Engineer: The target is a bacterial hemerythrin family protein.

Target sequence: MSDIFKWNDEYLIGIDEIDEQHKRLFSIAATFEQAKTDSQSIKALMEVFRYTREHFTLEEEFMKKVNYPGYYEHEQEHETFIDELNDLVADFDNSLEERDKLIALLAHWVVDHICNSDHLISSFVDTKT

Starting minibinder: QRRKRRLQAILDVVRKARSELKRRLRNFKGARRYDPDHETVRRVRRRLLFTNLRINLELIYIRIELEDQ

The two are predicted to dock like this:
């Protein structure tokens, strides 16, 4: 069992609704990593789709609300993730190789994006006050 | 059986829809007269990408259901 999708409070950015969705994304990614059957894998990927759409909507509306100057670059990171996810699921066969690629994509998106990109939003909000 | 025939028919329809969506995405990316940074262009692209993702996931689900028959 991997620790890659274990939630850590250092990932909190301080925006309650966004932090709640981040915790859900970690949980869903962990579910995909731990899936033992094809059915479990596709169900987890369906949850990734649904929550990613909801999360990007909430986060992007928040960035507009606070006039975050990095909005365009951050939106482009979301677009890149959707593009890469589309490429990996197009002919996904649940093999170990294809699973490893998806796990790596989810780790980058869920962990690295939160740690590097989402913190910039909260830092901007903090400097306005 | 009857369920398997229904699933195969749905698979054929979804595959056709995916092919058409892929064609639209290629044409949209290749249209240099549109500003890719324009908000309307980005919004349309986002919608097409999520639709394509949903279709890809549906194709996987249907394939799994057919293999379990």
């Amino acid at each position: 069992m991997s620790d890659i999708f274990k939630w850590n409070d250092e990932y909190l950015i301080g925006i309650d609704e966004i932090d709640e969705q981040h915790k859900r994304l970690f949980s869903i990614a962990a579910t995909f990593e731990q899936a033992k059957t094809d059915s479990q894998s596709i169900k987890a990927l369906m949850e990734v789709f649904r929550y990613t759409r909801e999360h990007f909507t909430l986060e992007e509306e928040f960035m507009k609300k606070v006039n975050y100057p990095g909005y365009y670059e951050h939106e482009q990171e979301h677009e890149t993730f959707i593009d890469e996810l589309n490429d990996l699921v197009a002919d996904f066969d649940n093999s170990l190789e294809e699973r490893d690629k998806l796990i790596a994509l989810l780790a980058h998106w869920v962990v690295d994006h939160i740690c590097n990109s989402d913190h910039l939003i909260s830092s901007f909000v903090d400097t306005k006050t | 059986q009857r369920r398997k025939r229904r699933l195969q028919a749905i698979l054929d329809v979804v595959r056709k829809a995916r092919s058409e969506l892929k064609r639209r995405l290629r044409n949209f990316k290749g249209a240099r007269r549109y500003d890719p940074d324009h908000e309307t262009v980005r919004r349309v692209r986002r919608r097409l990408l999520f639709t394509n993702l949903r279709i890809n996931l549906e194709l996987i689900y249907i394939r799994i259901e057919l293999e379990d028959q």

Analyst: All structures and binding effects here are computed estimates, untested by experiment.

Engineer: The first trial swaps the binder's Q to E at position 8, D to R at 12, L to I at 57 and I to V at 60. What happens?

Analyst: It is superior by the score and becomes the current lead. Binder positions 8 and 12 make no steady contact. On the second helix, I57 keeps target L45 and M46 but loses I42, F49 and V89, while V60 keeps I42 and F92 but loses V89. Binder E67 no longer sits near the like-charged target D38, which may help, but no swap is isolated.

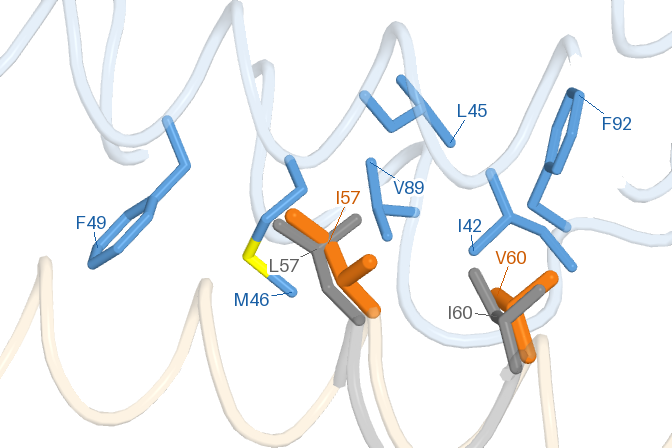
L to I at 57 and I to V at 60 near target I42, L45, M46 and F92, with old side chains gray, new ones orange and target residues blue. The close-ups each come from a single predicted structure, whose polar contacts are dashed; some don't hold up in repeat predictions, and the text doesn't count them.

Engineer: D to I at position 37 and N to R at 52?

Analyst: Predicted binding diminishes sharply. Binder position 37 loses its hydrogen bond and packing with target Y72. R52 trades a hydrogen bond to target N86 for packing and a salt bridge to D87, apparently too little compensation.

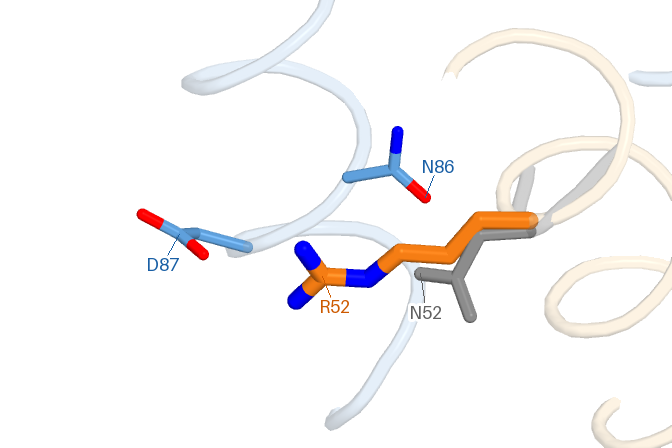
N to R at 52, beside target N86 and D87.

Engineer: D to Q at position 37, L to I at 49, N to E at 56 and R to K at 63?

Analyst: This is far inferior by the score, with no reliable placement on the target. The replaced residues hydrogen-bonded to target Y72, N86 and the backbone of A90 and F92, so several attachments are at risk together.

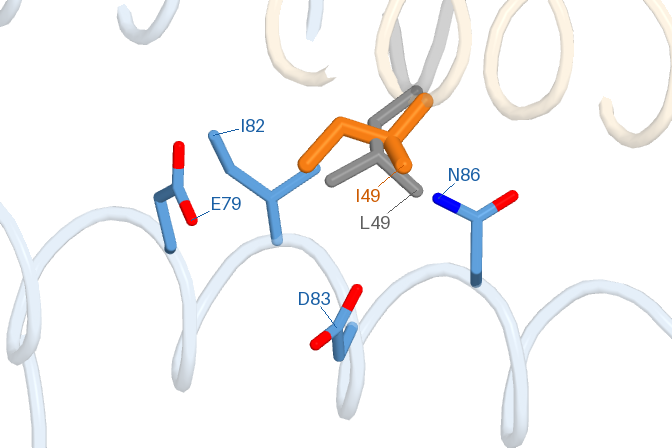
L to I at 49, near target I82, D83 and N86.

Engineer: D to I at position 37, F to Y at 50, I to R at 57 and R to W at 63?

Analyst: Affinity is expected to fall steeply, and the binding geometry is uncertain. Possibly a hydroxyl by target F49 and F56, or a charge by L45 and M46, suits those greasy surfaces poorly.

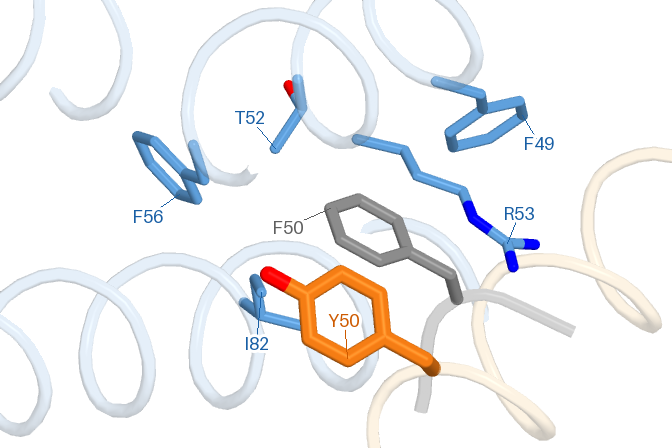
F to Y at 50, among target F49, T52, R53, F56 and I82.

Engineer: R to I at position 45 and I to Q at 64?

Analyst: The pair is predicted to diminish binding. Binder I45 only grazes target E79, where arginine formed a salt bridge. Q64 keeps target D38 but loses hydrophobic I42. Either loss could matter.

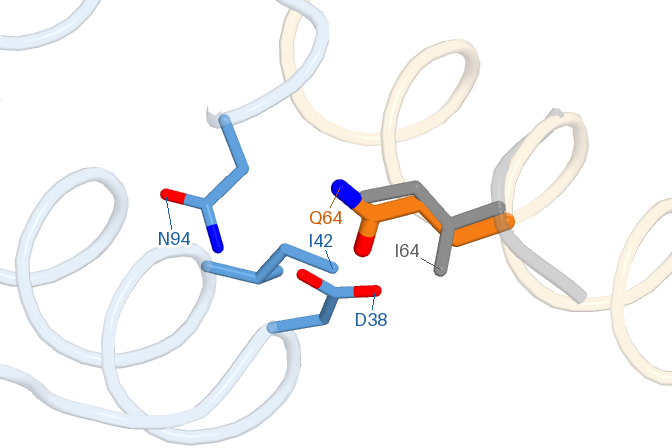
I to Q at 64, near target D38 and I42.

Engineer: R to M at position 46 and N to L at 52?

Analyst: These are expected to enhance affinity greatly, and both join the current lead. Binder position 46 gives up salt bridges to target E60 and E79 and contact with I82, instead nestling against F56, H78 and E79. L52 rests on target N86 rather than hydrogen-bonding to it. Binder loop residue R33 engages target Y72 and E73 as binder D37 releases Y72. Added nonpolar packing plausibly helps, though the swaps share the credit.

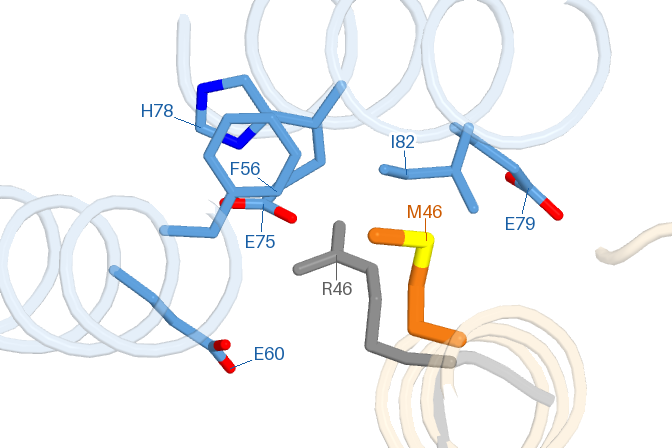
R to M at 46, among target F56, E60, H78 and E79.

Engineer: R to E at position 32, E to D at 39, M to E at 46 and N to D at 56?

Analyst: By the score, this is much inferior. Binder E46 loses methionine's packing and faces target E60 and E75, probably repelling them. D56 drops the hydrogen bond to target N86, and E32 loses a faint contact with Y72, although D39 keeps the K64 salt bridge.

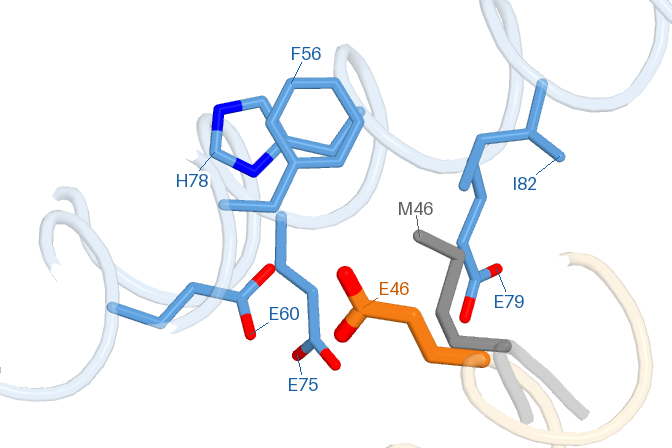
M to E at 46, near target F56, E60 and E75.

Engineer: R to F at position 45 and I to V at 57?

Analyst: Expected affinity is reduced. Binder F45 lies against target E79 but cannot replace arginine's salt bridges to E79 and D83. V57 still touches target L45 and M46, making position 45 the likelier cause.

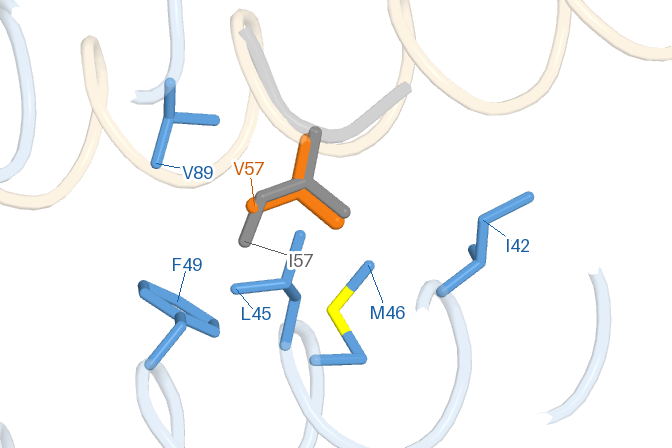
I to V at 57, near target L45 and M46.

Engineer: K to R at position 29 and R to H at 54?

Analyst: Predicted binding is essentially unchanged, so the current lead stays. Binder loop position 29 has no lasting contact, and H54 keeps target F49 while adding M46.

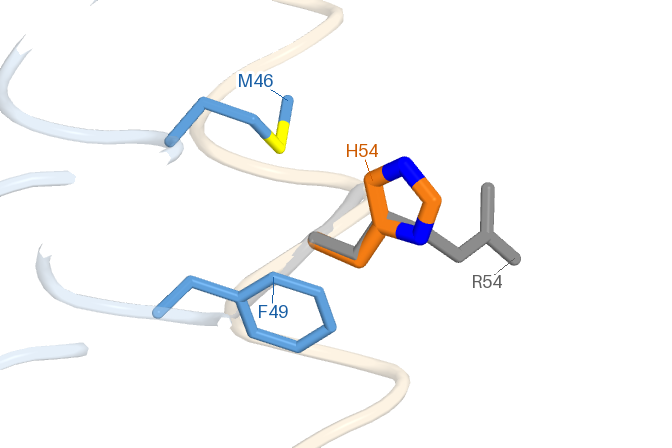
R to H at 54, beside target M46 and F49.

Engineer: L to I at position 25 with K to R at 29?

Analyst: The score is about level. Both swaps preserve chemistry at binder positions off the interface.

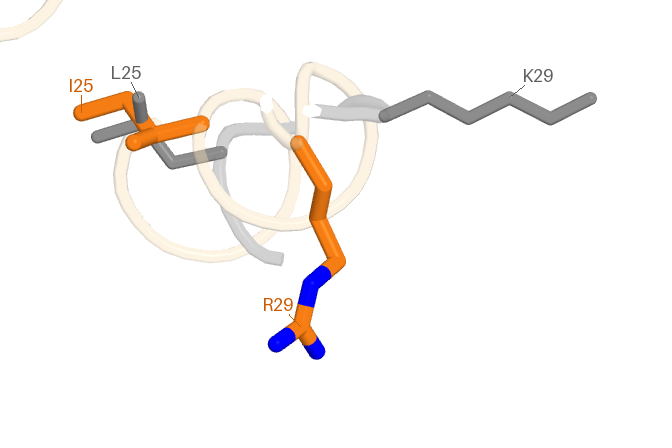
K to R at 29 and L to I at 25, with no target residue close enough to draw.

Engineer: V to A at position 13 and L to I at 21?

Analyst: Affinity is expected to stay similar. Both sit on the binder's first helix, and neither holds the target before or after.

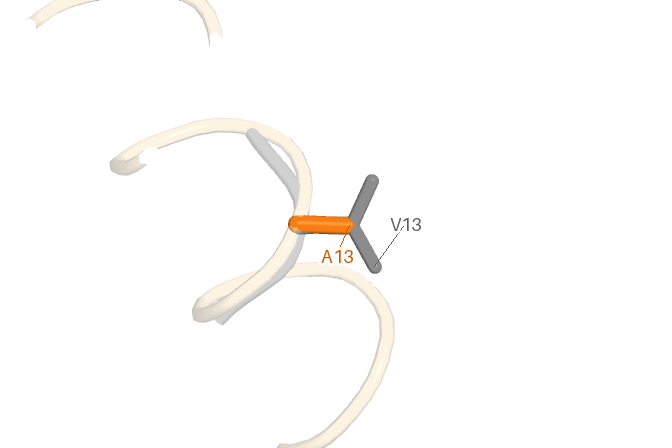
V to A at 13, with no target residue nearby.

Engineer: R to M at position 33 and L to D at 52?

Analyst: Together they are predicted to diminish binding substantially. Binder M33 loses packing on target Y72 and the salt bridge to E73. D52 scarcely reaches target N86, and its charge may be unwelcome on this acidic helix.

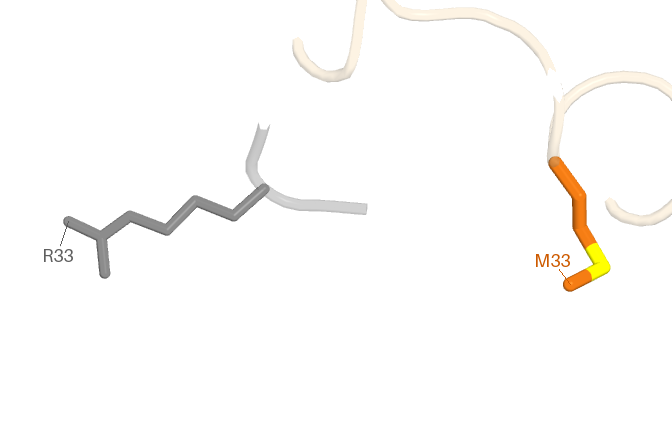
R to M at 33, with the old binder laid onto the new pose and no target residue nearby.

Engineer: E to D at position 39, R to G at 42, L to F at 52 and Y to N at 61?

Analyst: The result is far inferior by the score and has no dependable pose. Glycine removes a side chain that touched target Y72 and E75 and paired with E79, and may loosen the helix. The ring that rested on target I42 also goes. Individual effects are unresolved.

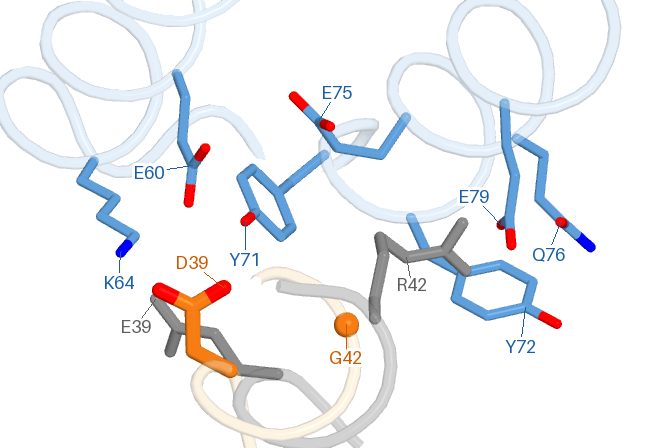
E to D at 39 and R to G at 42, laid onto the earlier pose near target K64, Y72, E75 and E79.

Engineer: I to V at position 57 and I to A at 64?

Analyst: Little changes in predicted binding. The smaller side chains retain target L45, M46 and D38. This tolerance of valine further implicates the loss of binder R45 when it accompanied that swap.

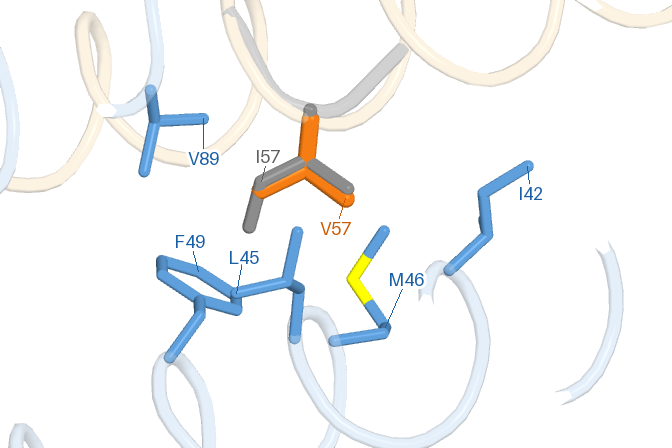
I to V at 57, beside target L45 and M46.

Engineer: A to S at position 31, L to F at 49, F to I at 50 and R to N at 63?

Analyst: These should greatly reduce predicted affinity, and no convincing pose emerges. Binder L49 and F50 both packed against target I82, so reshaping them may spoil the central fit, though the other swaps could contribute.

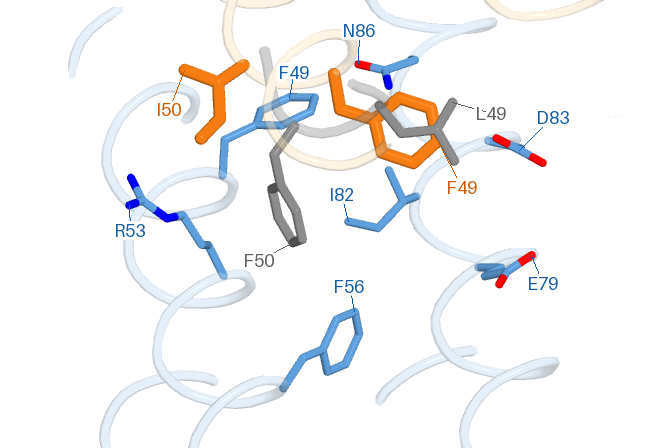
F to I at 50 and L to F at 49, near target F49, F56, I82 and D83.

Engineer: L to V at position 49, I to T at 57, R to K at 63 and I to N at 64?

Analyst: Modeled binding diminishes markedly, leaving the placement unclear. Valine shortens the reach toward target I82, threonine adds polarity beside L45 and M46, and lysine may not reproduce arginine's backbone hydrogen bonds.

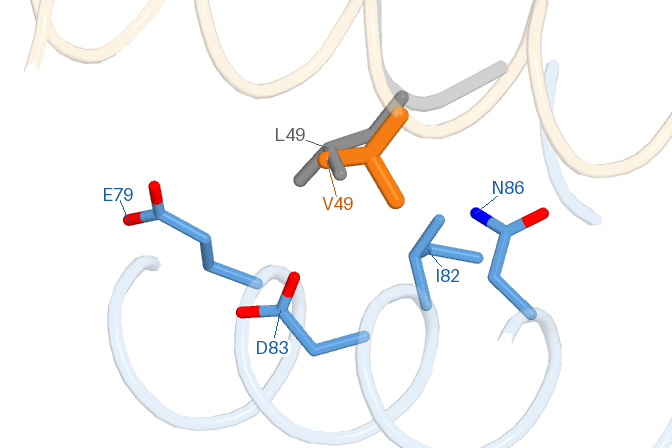
L to V at 49, laid onto the earlier pose near target I82, D83 and N86.

Engineer: L to N at position 52 and R to G at 54?

Analyst: This pair is strongly inferior by the score, without a trustworthy pose. It removes leucine's packing on target N86 and the side chain against F49. Earlier designs docked with asparagine at 52, which casts suspicion on the mid-helix glycine.

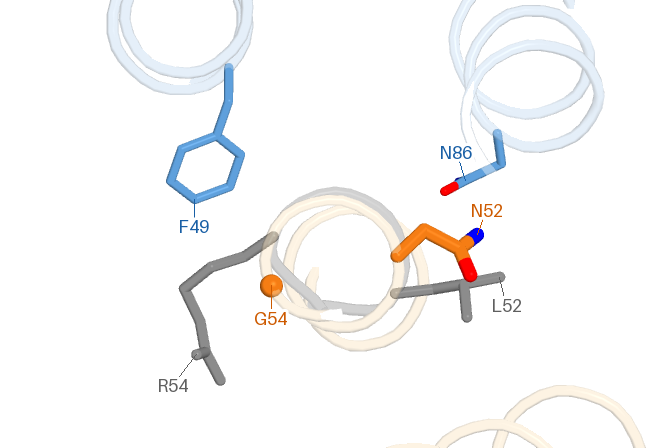
L to N at 52 and R to G at 54, laid onto the earlier pose beside target F49 and N86.

Engineer: A to T at position 31, F to E at 50, R to F at 54 and N to V at 56?

Analyst: A large reduction in affinity is expected. Binder E50 keeps only target R53, abandoning F49, T52, F56 and I82. V56 cannot hydrogen-bond to target N86. F54 adds target M46, seemingly a poor exchange.

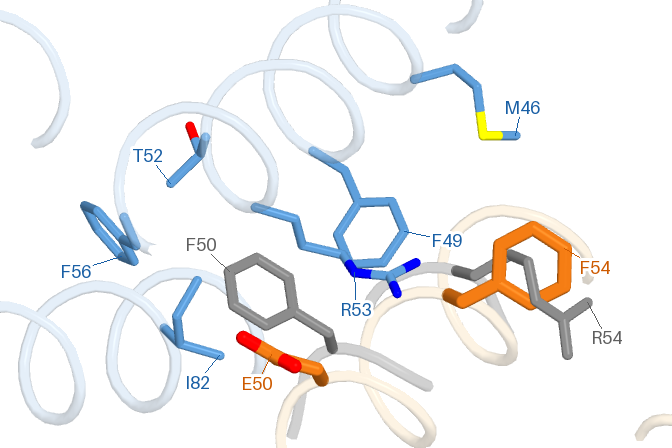
F to E at 50 and R to F at 54, near target M46, F49, R53 and F56.

Engineer: R to N at position 18, R to K at 33, L to F at 53 and R to F at 63?

Analyst: Binding is predicted to diminish considerably. Binder positions 18 and 63 lose hydrogen bonds to the target backbone at A90 and, for 63, F92. K33 lets go of target Y72 and E73. F53 keeps most of leucine's partners and adds target V48, so the missing arginines seem more responsible.

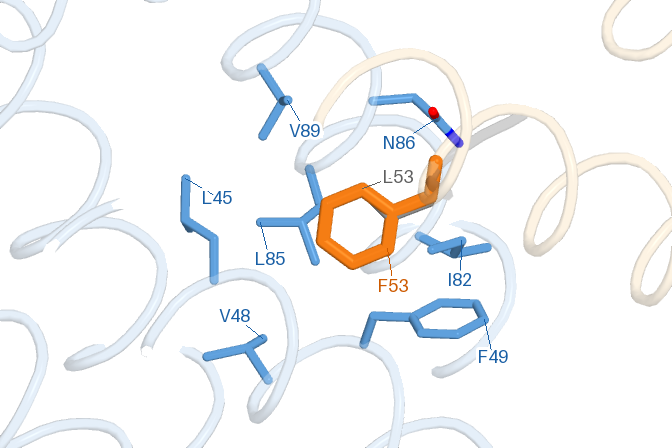
L to F at 53, among target V48, F49, L85 and V89.

Engineer: Which design is best overall?

Analyst: The current lead, far superior to the start by the score and with a confidently modeled interface. It carries E8, R12, M46, L52, I57 and V60.

Final sequence: QRRKRRLEAILRVVRKARSELKRRLRNFKGARRYDPDHETVRRVRMRLLFTLLRINIELVYIRIELEDQ

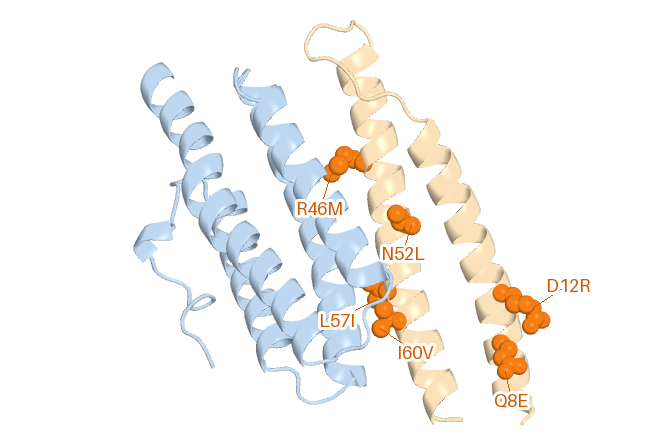
The final complex, with the target pale blue, the binder pale orange and changed side chains as orange spheres.

Engineer: What does this target want from a binder?

Analyst: The predictions favor a helix with a nonpolar face: binder M46, L49, F50 and L53 over target F49, F56, I82 and L85, with L52 against N86. Modest aliphatic side chains suit binder positions 57 and 60, facing target I42, L45, M46 and F92.

Around that core, they favor binder arginines at 33, 42 and 45 for target E73, E79 and D83, arginines at 18 and 63 for the backbone around A90, and asparagine at 56 for N86. They disfavor acids at binder positions 46, 50 and 52, glycine in the contact helix, and removing those arginines, although these lessons come from combined swaps.